User: The target is a ketosteroid isomerase-like protein from Amycolatopsis.

Target sequence: MESTEIPGTATVAERYGAAWNAHDLDAIMALQGTDMVFRLHAAGFEPAVGAEAVRWQFAYFFRAWADMHFETTELSVGDELFINQYRFHATLVQPFPLHGEAVDPGGRVVVDGVDVITVVDGLVRTKDTYLDTLAMHRMLTAGRP

Starting binder: GKDYIQELALDSLEDMDAEEQFYLPQKFQRLLSNHDLSEEEIEEAIKEALEEVRERNKKEKEQ

This is the structural model for those sequences.
Amino acid sequence: MESTEIPGTATVAERYGAAWNAHDLDAIMALQGTDMVFRLHAAGFEPAVGAEAVRWQFAYFFRAWADMHFETTELSVGDELFINQYRFHATLVQPFPLHGEAVDPGGRVVVDGVDVITVVDGLVRTKDTYLDTLAMHRMLTAGRP
Amino acid sequence: GKDYIQELALDSLEDMDAEEQFYLPQKFQRLLSNHDLSEEEIEEAIKEALEEVRERNKKEKEQ
């Protein structure tokens, strides 16, 4: 039996989170609309507009951060929007821009974050990510002489 | 195509120094987000930036 229904927002939220935690960039992109916009709300980052820019930005994150894992602490689902509050776990394996500098790799972070994600016709249309970047920076630099 | 140049850019990340890592990934993202640029213009701009990385690395190895 072939299903051709448009998935509801709760189903999209579940699949999207699973694709990210599986590190499956193709699955992530398949859950997004072609006019998708991604915004990381941190200094030095600008919106990625359209599928190609978004794919680049996510692939870059996967190269810079090993073992990214989004441990959901609260999921709020509306009709055309979901909000995923989580703890973000990752290891920095390449230099990464934070707070005006390229922070050296080697450290691990566990920080609070939240994604606000809109869904149109069963596909992610916008993703706005907020992370505790001050805590992240402190964790990455705390063991340095 | 653009898929090739993006993969080349990703593979080049480990060759970038700290300053290049600070600027180049977002430069590439801005280029790919720019609706006014042709695919060829984007590809050329990325190739030029990657060549600068390669030339800087070559000079460092020669020292």

Reply: All structures and binding changes here are computed predictions, not measurements.

User: Is L13M+D17S favourable or unfavourable for binding?

Reply: Unfavourable, by prediction. Leu13, in the binder's first helix, lies against the target's Tyr60 and Arg63, while Met13 keeps only Tyr60. Binder loop position 17 has no steady contact either way. The starting binder remains the parent sequence, the best design so far.

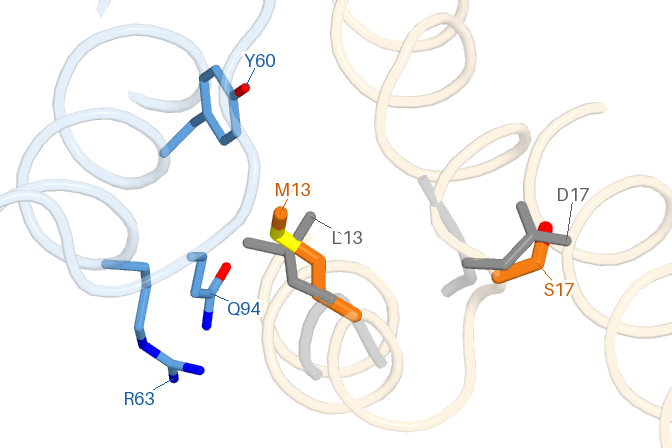
L13M+D17S near target Tyr60 and Arg63, with old side chains gray, new ones orange and target residues blue. Only one of the repeated predictions is pictured each time, with dashes for its possible hydrogen bonds; the text goes by what most predictions agree on, which may be fewer bonds.

User: Does the binder bind worse than the parent sequence after D11Y+L13W+Q26M+H35M?

Reply: Yes, it is predicted to bind far worse, with no reliable placement on the target. Tyr11 cannot form binder Asp11's salt bridge to target Arg63, and Met26 cannot replace binder Gln26's hydrogen bond to target Gln57. These losses, or the bulk of Trp13, may contribute.

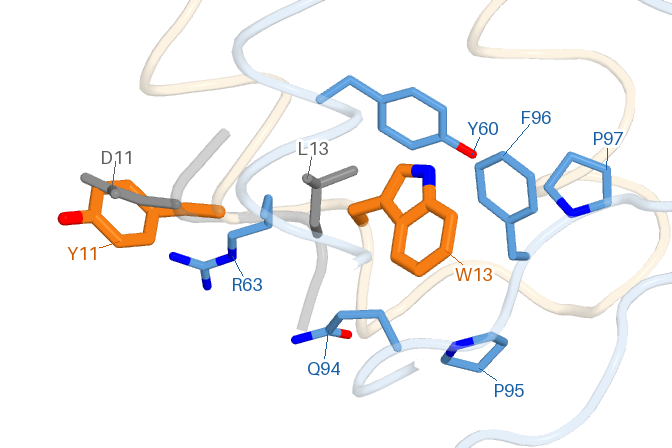
L13W and D11Y near target Tyr60, Arg63 and Gln94.

User: Does E14P+P25M+Q26K+F28V show enhanced affinity over the parent sequence?

Reply: Yes, predicted affinity is enhanced, and this becomes the parent sequence. In the binder's second helix, Met25 keeps proline's contacts with target Trp56 and Tyr60 and adds Phe45. A flexible nonpolar chain plausibly suits these rings, and removing proline may steady the helix. Binder Lys26 gives up target Phe45 and Gln57, Val28 still meets Trp56, and Pro14 only grazes Gln94. No single edit can take the credit.

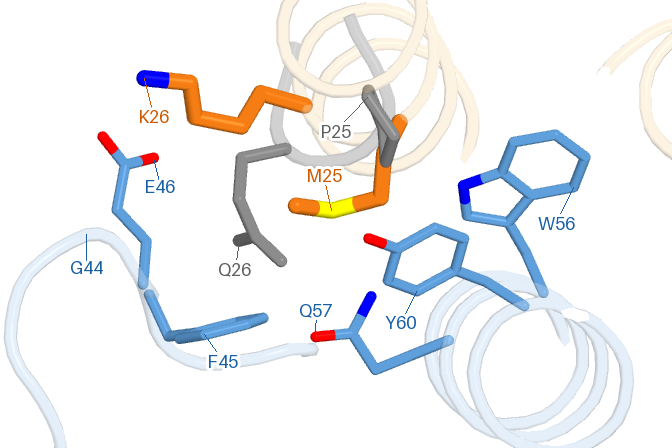
P25M and Q26K near target Phe45, Trp56, Gln57 and Tyr60.

User: Does Q21E+L24I+Q29L+L32M lose or gain affinity?

Reply: It loses a great deal of predicted affinity. Binder Leu29 trades glutamine's hydrogen bonds to the target's Glu46 and Pro47 backbone for wider packing, including Ala53 and Trp56. Binder Met32 loses Trp56, Ile24 stays peripheral, and Glu21 adds a hydrogen bond to target Tyr60 but brings a charge into the interface. These mixed changes single out no cause.

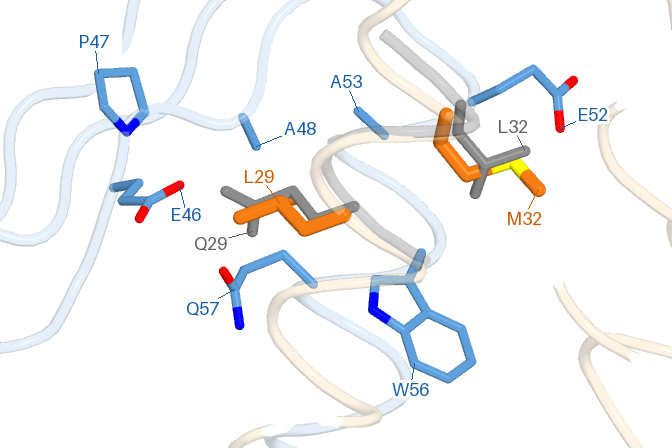
Q29L and L32M near target Glu46, Pro47, Ala53 and Trp56.

User: Does L13E+V28W+Q29P give better affinity than the parent sequence?

Reply: No, predicted affinity is much poorer, and the binding arrangement is uncertain. Binder Pro29 cannot make glutamine's hydrogen bonds and probably distorts the second helix. Binder Trp28 may crowd target Trp56, while Glu13 puts a charge near target Tyr60.

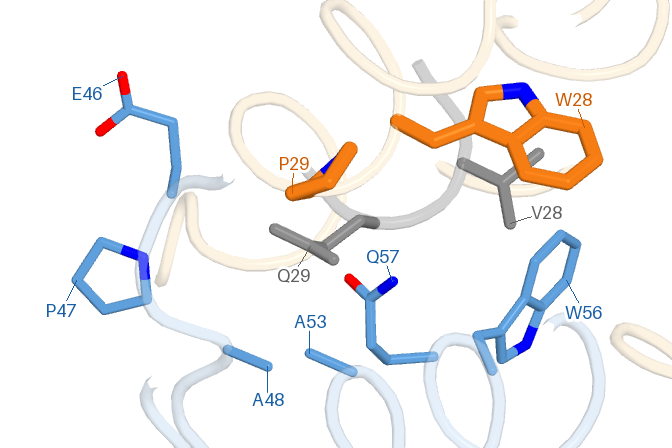
Q29P and V28W near target Glu46, Pro47 and Trp56.

User: State whether L13M+F22L is favourable or unfavourable.

Reply: Favourable in the prediction, so it is the new parent sequence. Binder Leu13 had only glancing contacts in the previous parent, whereas Met13 rests on target Trp56 and Tyr60. Binder Leu22 keeps target Pro97 but exchanges phenylalanine's Pro95, Phe96 and Ala102 for Gly44 and Phe45. L13M also appeared in a losing variant, so its value may depend on its neighbours, or F22L may drive the gain.

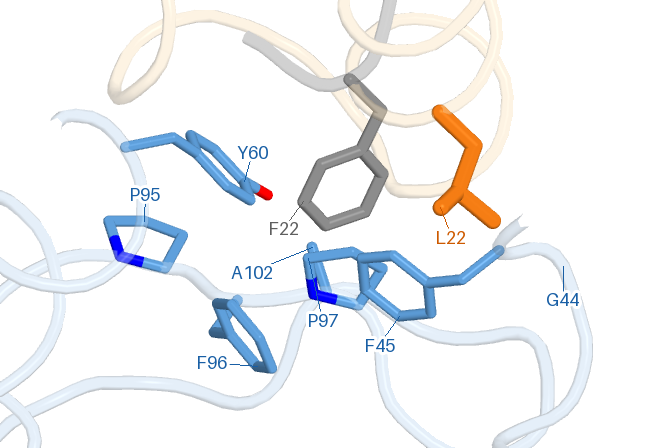
F22L near target Gly44, Phe45, Phe96 and Pro97.

User: Is binding worse after E7K+M25R+V28F+R30T?

Reply: Yes, modelled binding is far worse. Two salt bridges disappear, binder Glu7 to target Arg63 and binder Arg30 to target Glu46, and Lys7 now sets a like charge beside Arg63. Binder Arg25 hydrogen-bonds to the target's Gly44 backbone but carries a charge among aromatic rings, while Phe28 keeps Trp56. Poorer charge matching is a likely explanation.

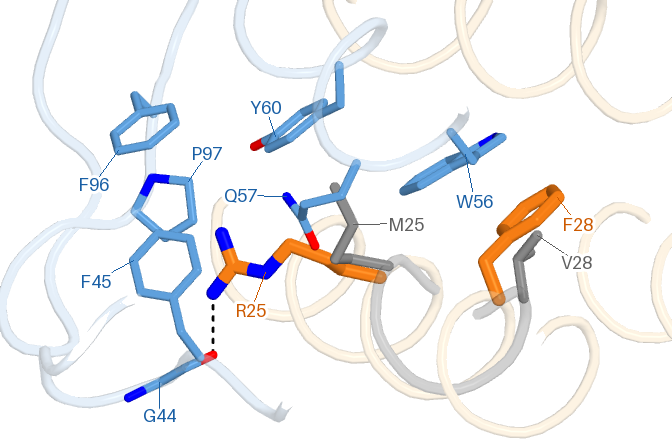
M25R and V28F near target Gly44, Phe45, Trp56 and Tyr60.

User: Does P14E+L32I enhance affinity?

Reply: No, computed affinity is sharply diminished. Binder position 14 still touches target Gln94, and Ile32 meets target Glu52, Ala53 and Trp56 just as leucine does. Binder Lys26 loses a hydrogen bond to the target's Gly44 backbone, but the contacts hardly explain so large a drop.

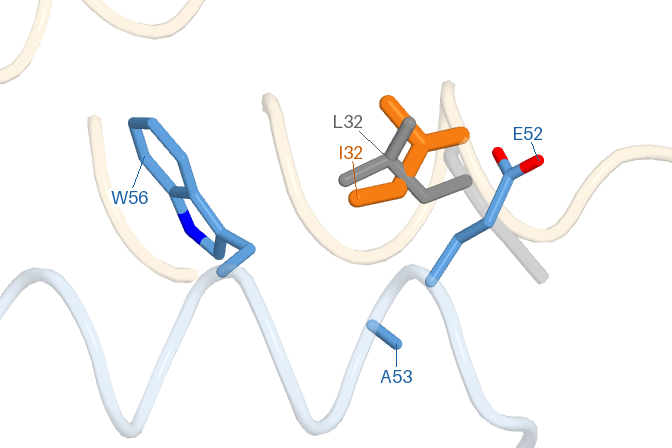
L32I near target Glu52, Ala53 and Trp56.

User: Does Q29L+L31I+S33A lose or gain affinity?

Reply: It gains predicted affinity and becomes the parent sequence. Binder Leu29 drops glutamine's hydrogen bonds and nestles against target Ala48, Ala53, Trp56 and Gln57. Binder Ala33 likewise replaces a hydrogen bond to target Val49 with packing, while position 31 makes no steady contact. This largely nonpolar patch seems to accept hydrophobic side chains, which suggests Q29L alone does not account for the earlier loss.

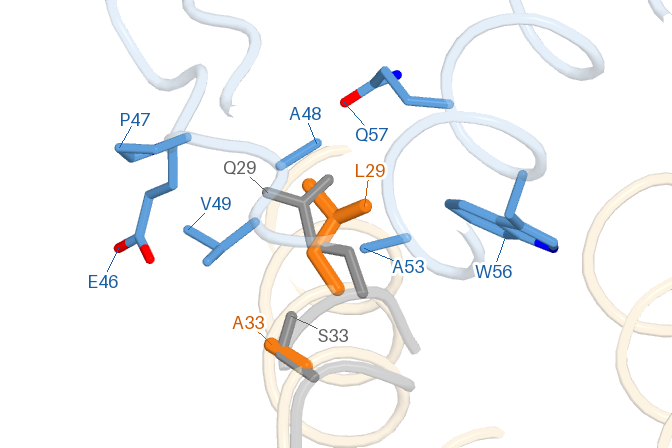
Q29L and S33A near target Ala48, Val49, Ala53 and Trp56.

User: Does D11R+A18G+K26A+L32Y give better affinity?

Reply: No, much poorer affinity is expected. Binder Arg11 forfeits the salt bridge to target Arg63. Binder Gly18 and Ala26 lose most of their predecessors' contact with target Pro97 and Glu46, respectively. Binder Tyr32 and the unedited Leu29 both leave target Trp56, so the interface thins in several places.

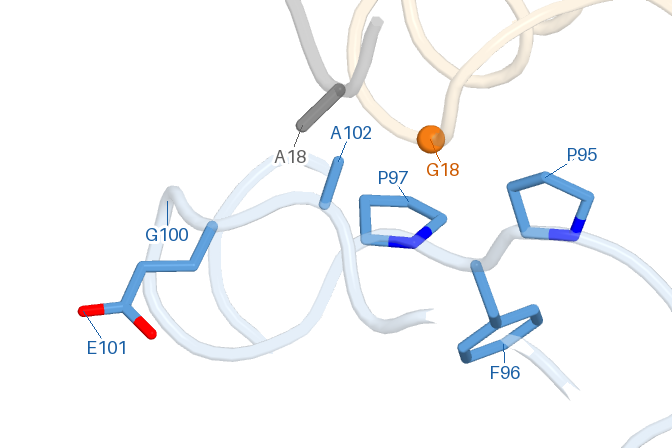
A18G near target Pro97, Glu101 and Ala102.

User: Is Q6E+L10N+Q21P+L22Q favourable or unfavourable?

Reply: Strongly unfavourable by prediction, with no dependable bound structure. In the parent sequence, Leu10 covers target Trp56, Tyr60 and Arg63, and Leu22 covers Gly44, Phase45 and Pro97. Polar replacements probably suit these surfaces poorly. Binder Pro21 also removes the side chain that hydrogen-bonds to target Tyr60 and the Pro95 backbone.

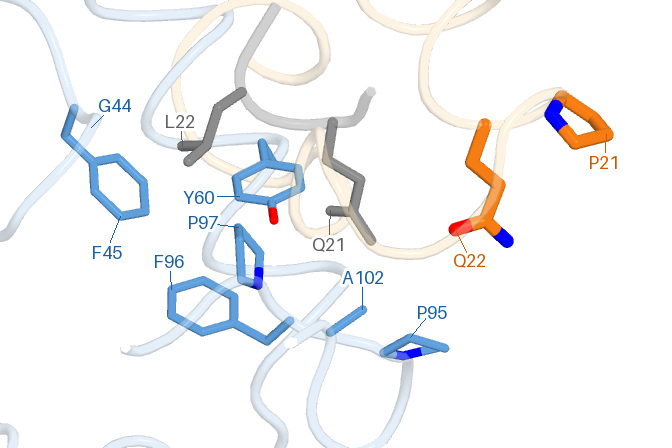
Q21P and L22Q, overlaid on the parent sequence's pose, near target Phe45, Tyr60, Pro95 and Pro97.

User: Does the binder bind worse after D17E+Q21E+V28A?

Reply: Yes, far worse in the prediction, which cannot place it confidently. Unlike glutamine, a charged Glu21 on the binder cannot donate a hydrogen bond to the target's Pro95 backbone. Binder Ala28 offers target Trp56 less surface than valine, while Asp17 has little contact to lose.

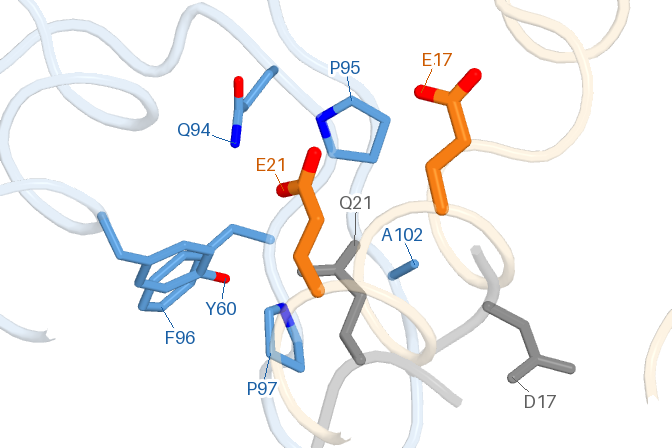
Q21E and D17E, overlaid on the parent sequence's pose, near target Tyr60, Pro95 and Ala102.

User: Does P14A+K26P+L29N show enhanced affinity?

Reply: No, predicted affinity is greatly diminished. Binder Asn29 gains a hydrogen bond to target Gln57 but abandons Ala48 and Ala53. Binder Pro26 still touches target Glu46 yet may strain the second helix, and Ala14 loosens contact with target Gln94.

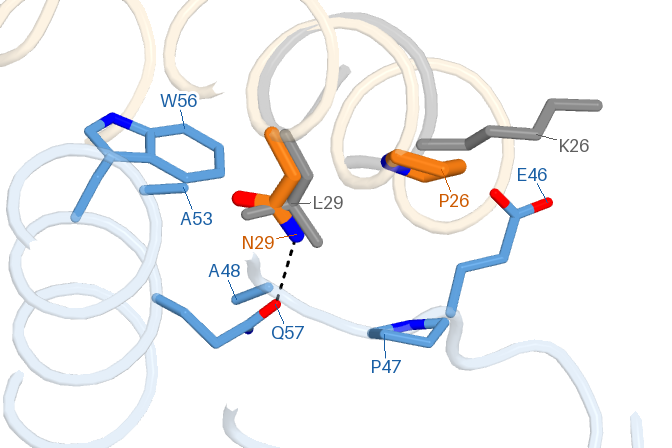
L29N and K26P near target Glu46, Ala48, Ala53 and Gln57.

User: Does A18L+L22M+L32V lose or gain affinity?

Reply: It loses modelled affinity. Binder Met22 lets go of target Phe45, and the shorter Val32 no longer reaches Trp56. Binder Leu18 swaps target Ala102 for Gly100, while Gln21 loses its hydrogen bond to the Pro95 backbone. Staying hydrophobic is apparently not enough, and shape matters too.

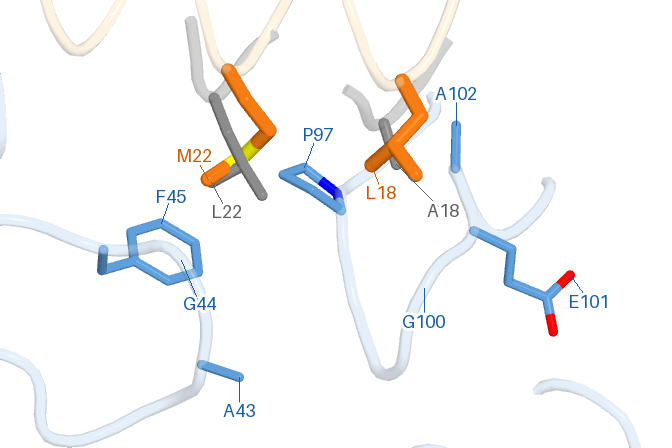
A18L and L22M near target Phe45, Pro97 and Gly100.

User: Does E7Y+A18Y+R30N+L32Y give better affinity?

Reply: No, computed affinity is poorer. Binder Tyr7 finds target Leu25, Arg55 and Ala59, Tyr18 reaches Leu98 and Gly100, and Tyr32 keeps leucine's partners. However, the binder's salt bridges to target Arg63 from position 7, Glu46 from 30 and Glu52 from 2 vanish. The extra packing seemingly fails to compensate.

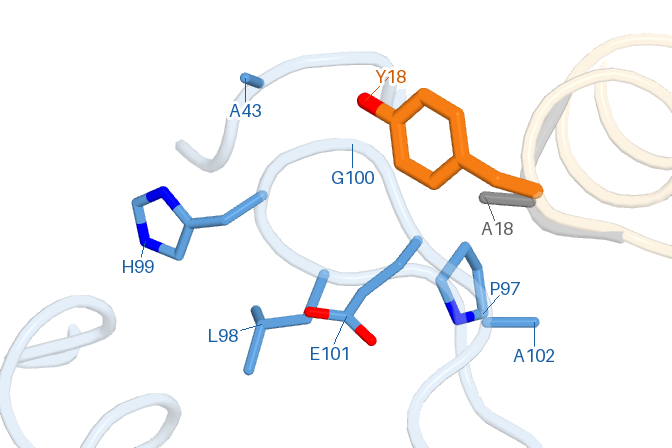
A18Y near target Pro97, Leu98, Gly100 and Glu101.

User: State whether A9F+L10Y+K26H+L32Y is favourable or unfavourable.

Reply: It is predicted to be very unfavourable. Binder Phe9 gains target Trp56 and Tyr60, Tyr10 and His26 add hydrogen bonds to the target backbone, and Tyr32 keeps leucine's partners. Yet binder position 10 leaves target Trp56, and Asp11 loses its salt bridge to Arg63. The larger rings may shift the first helix out of place.

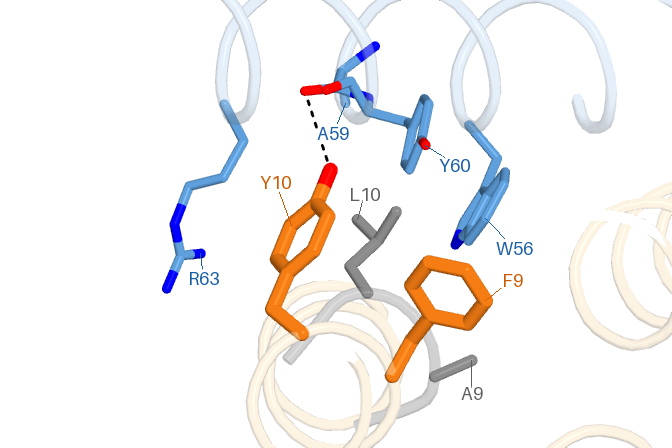
L10Y and A9F near target Trp56, Ala59, Tyr60 and Arg63.

User: Is binding worse after Q6K+S38T?

Reply: No, predicted binding is about the same, and the parent sequence stays. Binder Lys6 keeps glutamine's contacts with target Trp56 and adds a salt bridge to Glu52, while loop position 38 makes no steady contact. The extra bridge brings no evident benefit here.

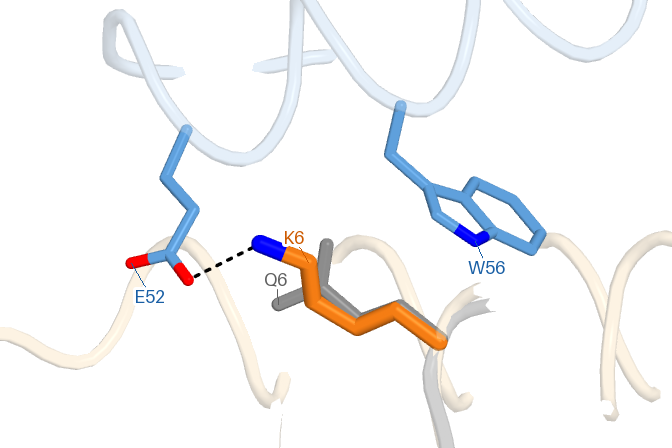
Q6K near target Glu52 and Trp56.

User: Does M16A+M25R+R30W+L32E enhance affinity?

Reply: No, expected affinity is heavily diminished, and no trustworthy complex emerges. Binder Arg25 and Glu32 put charges where methionine and leucine cover target Trp56, and Glu32 may also repel target Glu52. Binder Trp30 cannot keep the salt bridge to target Glu46, while Met16 is only peripheral.

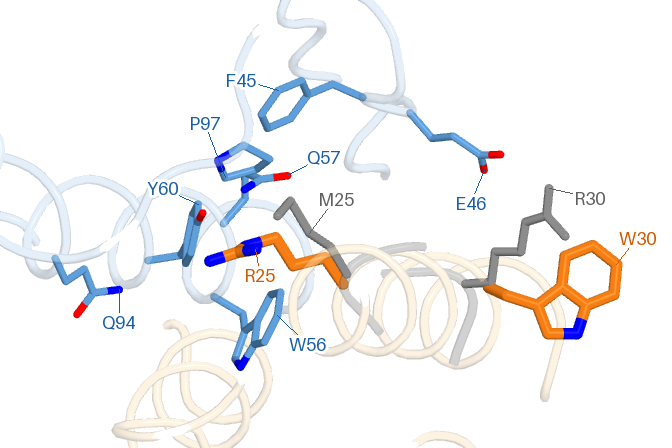
M25R and R30W, overlaid on the parent sequence's pose, near target Phe45, Glu46, Trp56 and Tyr60.

User: Does K2L+Q6K+M16F+I42K lose or gain affinity?

Reply: It gains predicted affinity and is carried forward. Binder Leu2 gives up a salt bridge to target Glu52, but Lys6 and the third helix's Lys42 each form one. Binder Phe16 makes no steady contact. Since Q6K with S38T looks neutral, Lys42 or the combination may matter, though neither is established.

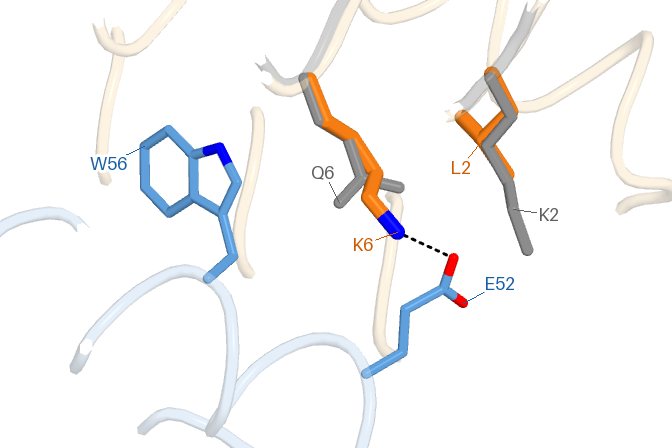
Q6K and K2L near target Glu52 and Trp56.

User: Which design is best overall, and what does this target want?

Reply: That last variant is best, with a confidently modelled interface and far better predicted binding than the start.

Final binder: GLDYIKELALDSMPDFDAEEQLYLMKKVLRILANHDLSEEEKEEAIKEALEEVRERNKKEKEQ

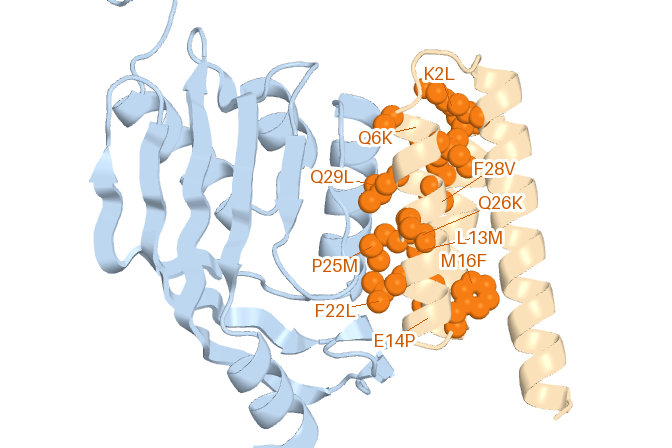
The final complex, with the target pale blue, the binder pale orange and side chains changed from the start as orange spheres.

The predictions favour aliphatic side chains around the target's Trp56, Tyr60 and Phe45, supplied by binder Leu10, Met13, Leu22, Met25, Val28, Leu29 and Leu32. Small binder residues, Ala18 and Ala33, fit against target Pro97 and Val49, and neutral Gln21 hydrogen-bonds to target Tyr60 and the Pro95 backbone.

Around this core, they favour complementary charges: binder Glu7 and Asp11 for target Arg63, Arg30 for Glu46, and Lys6 and Lys42 for Glu52.

Every variant combines edits, so individual preferences remain inferences. Still, the predictions argue against charged or polar replacements in the hydrophobic core, positive charges facing target Arg63, prolines within the binder's second helix, bulky rings at the expense of salt bridges, and replacing binder Leu32.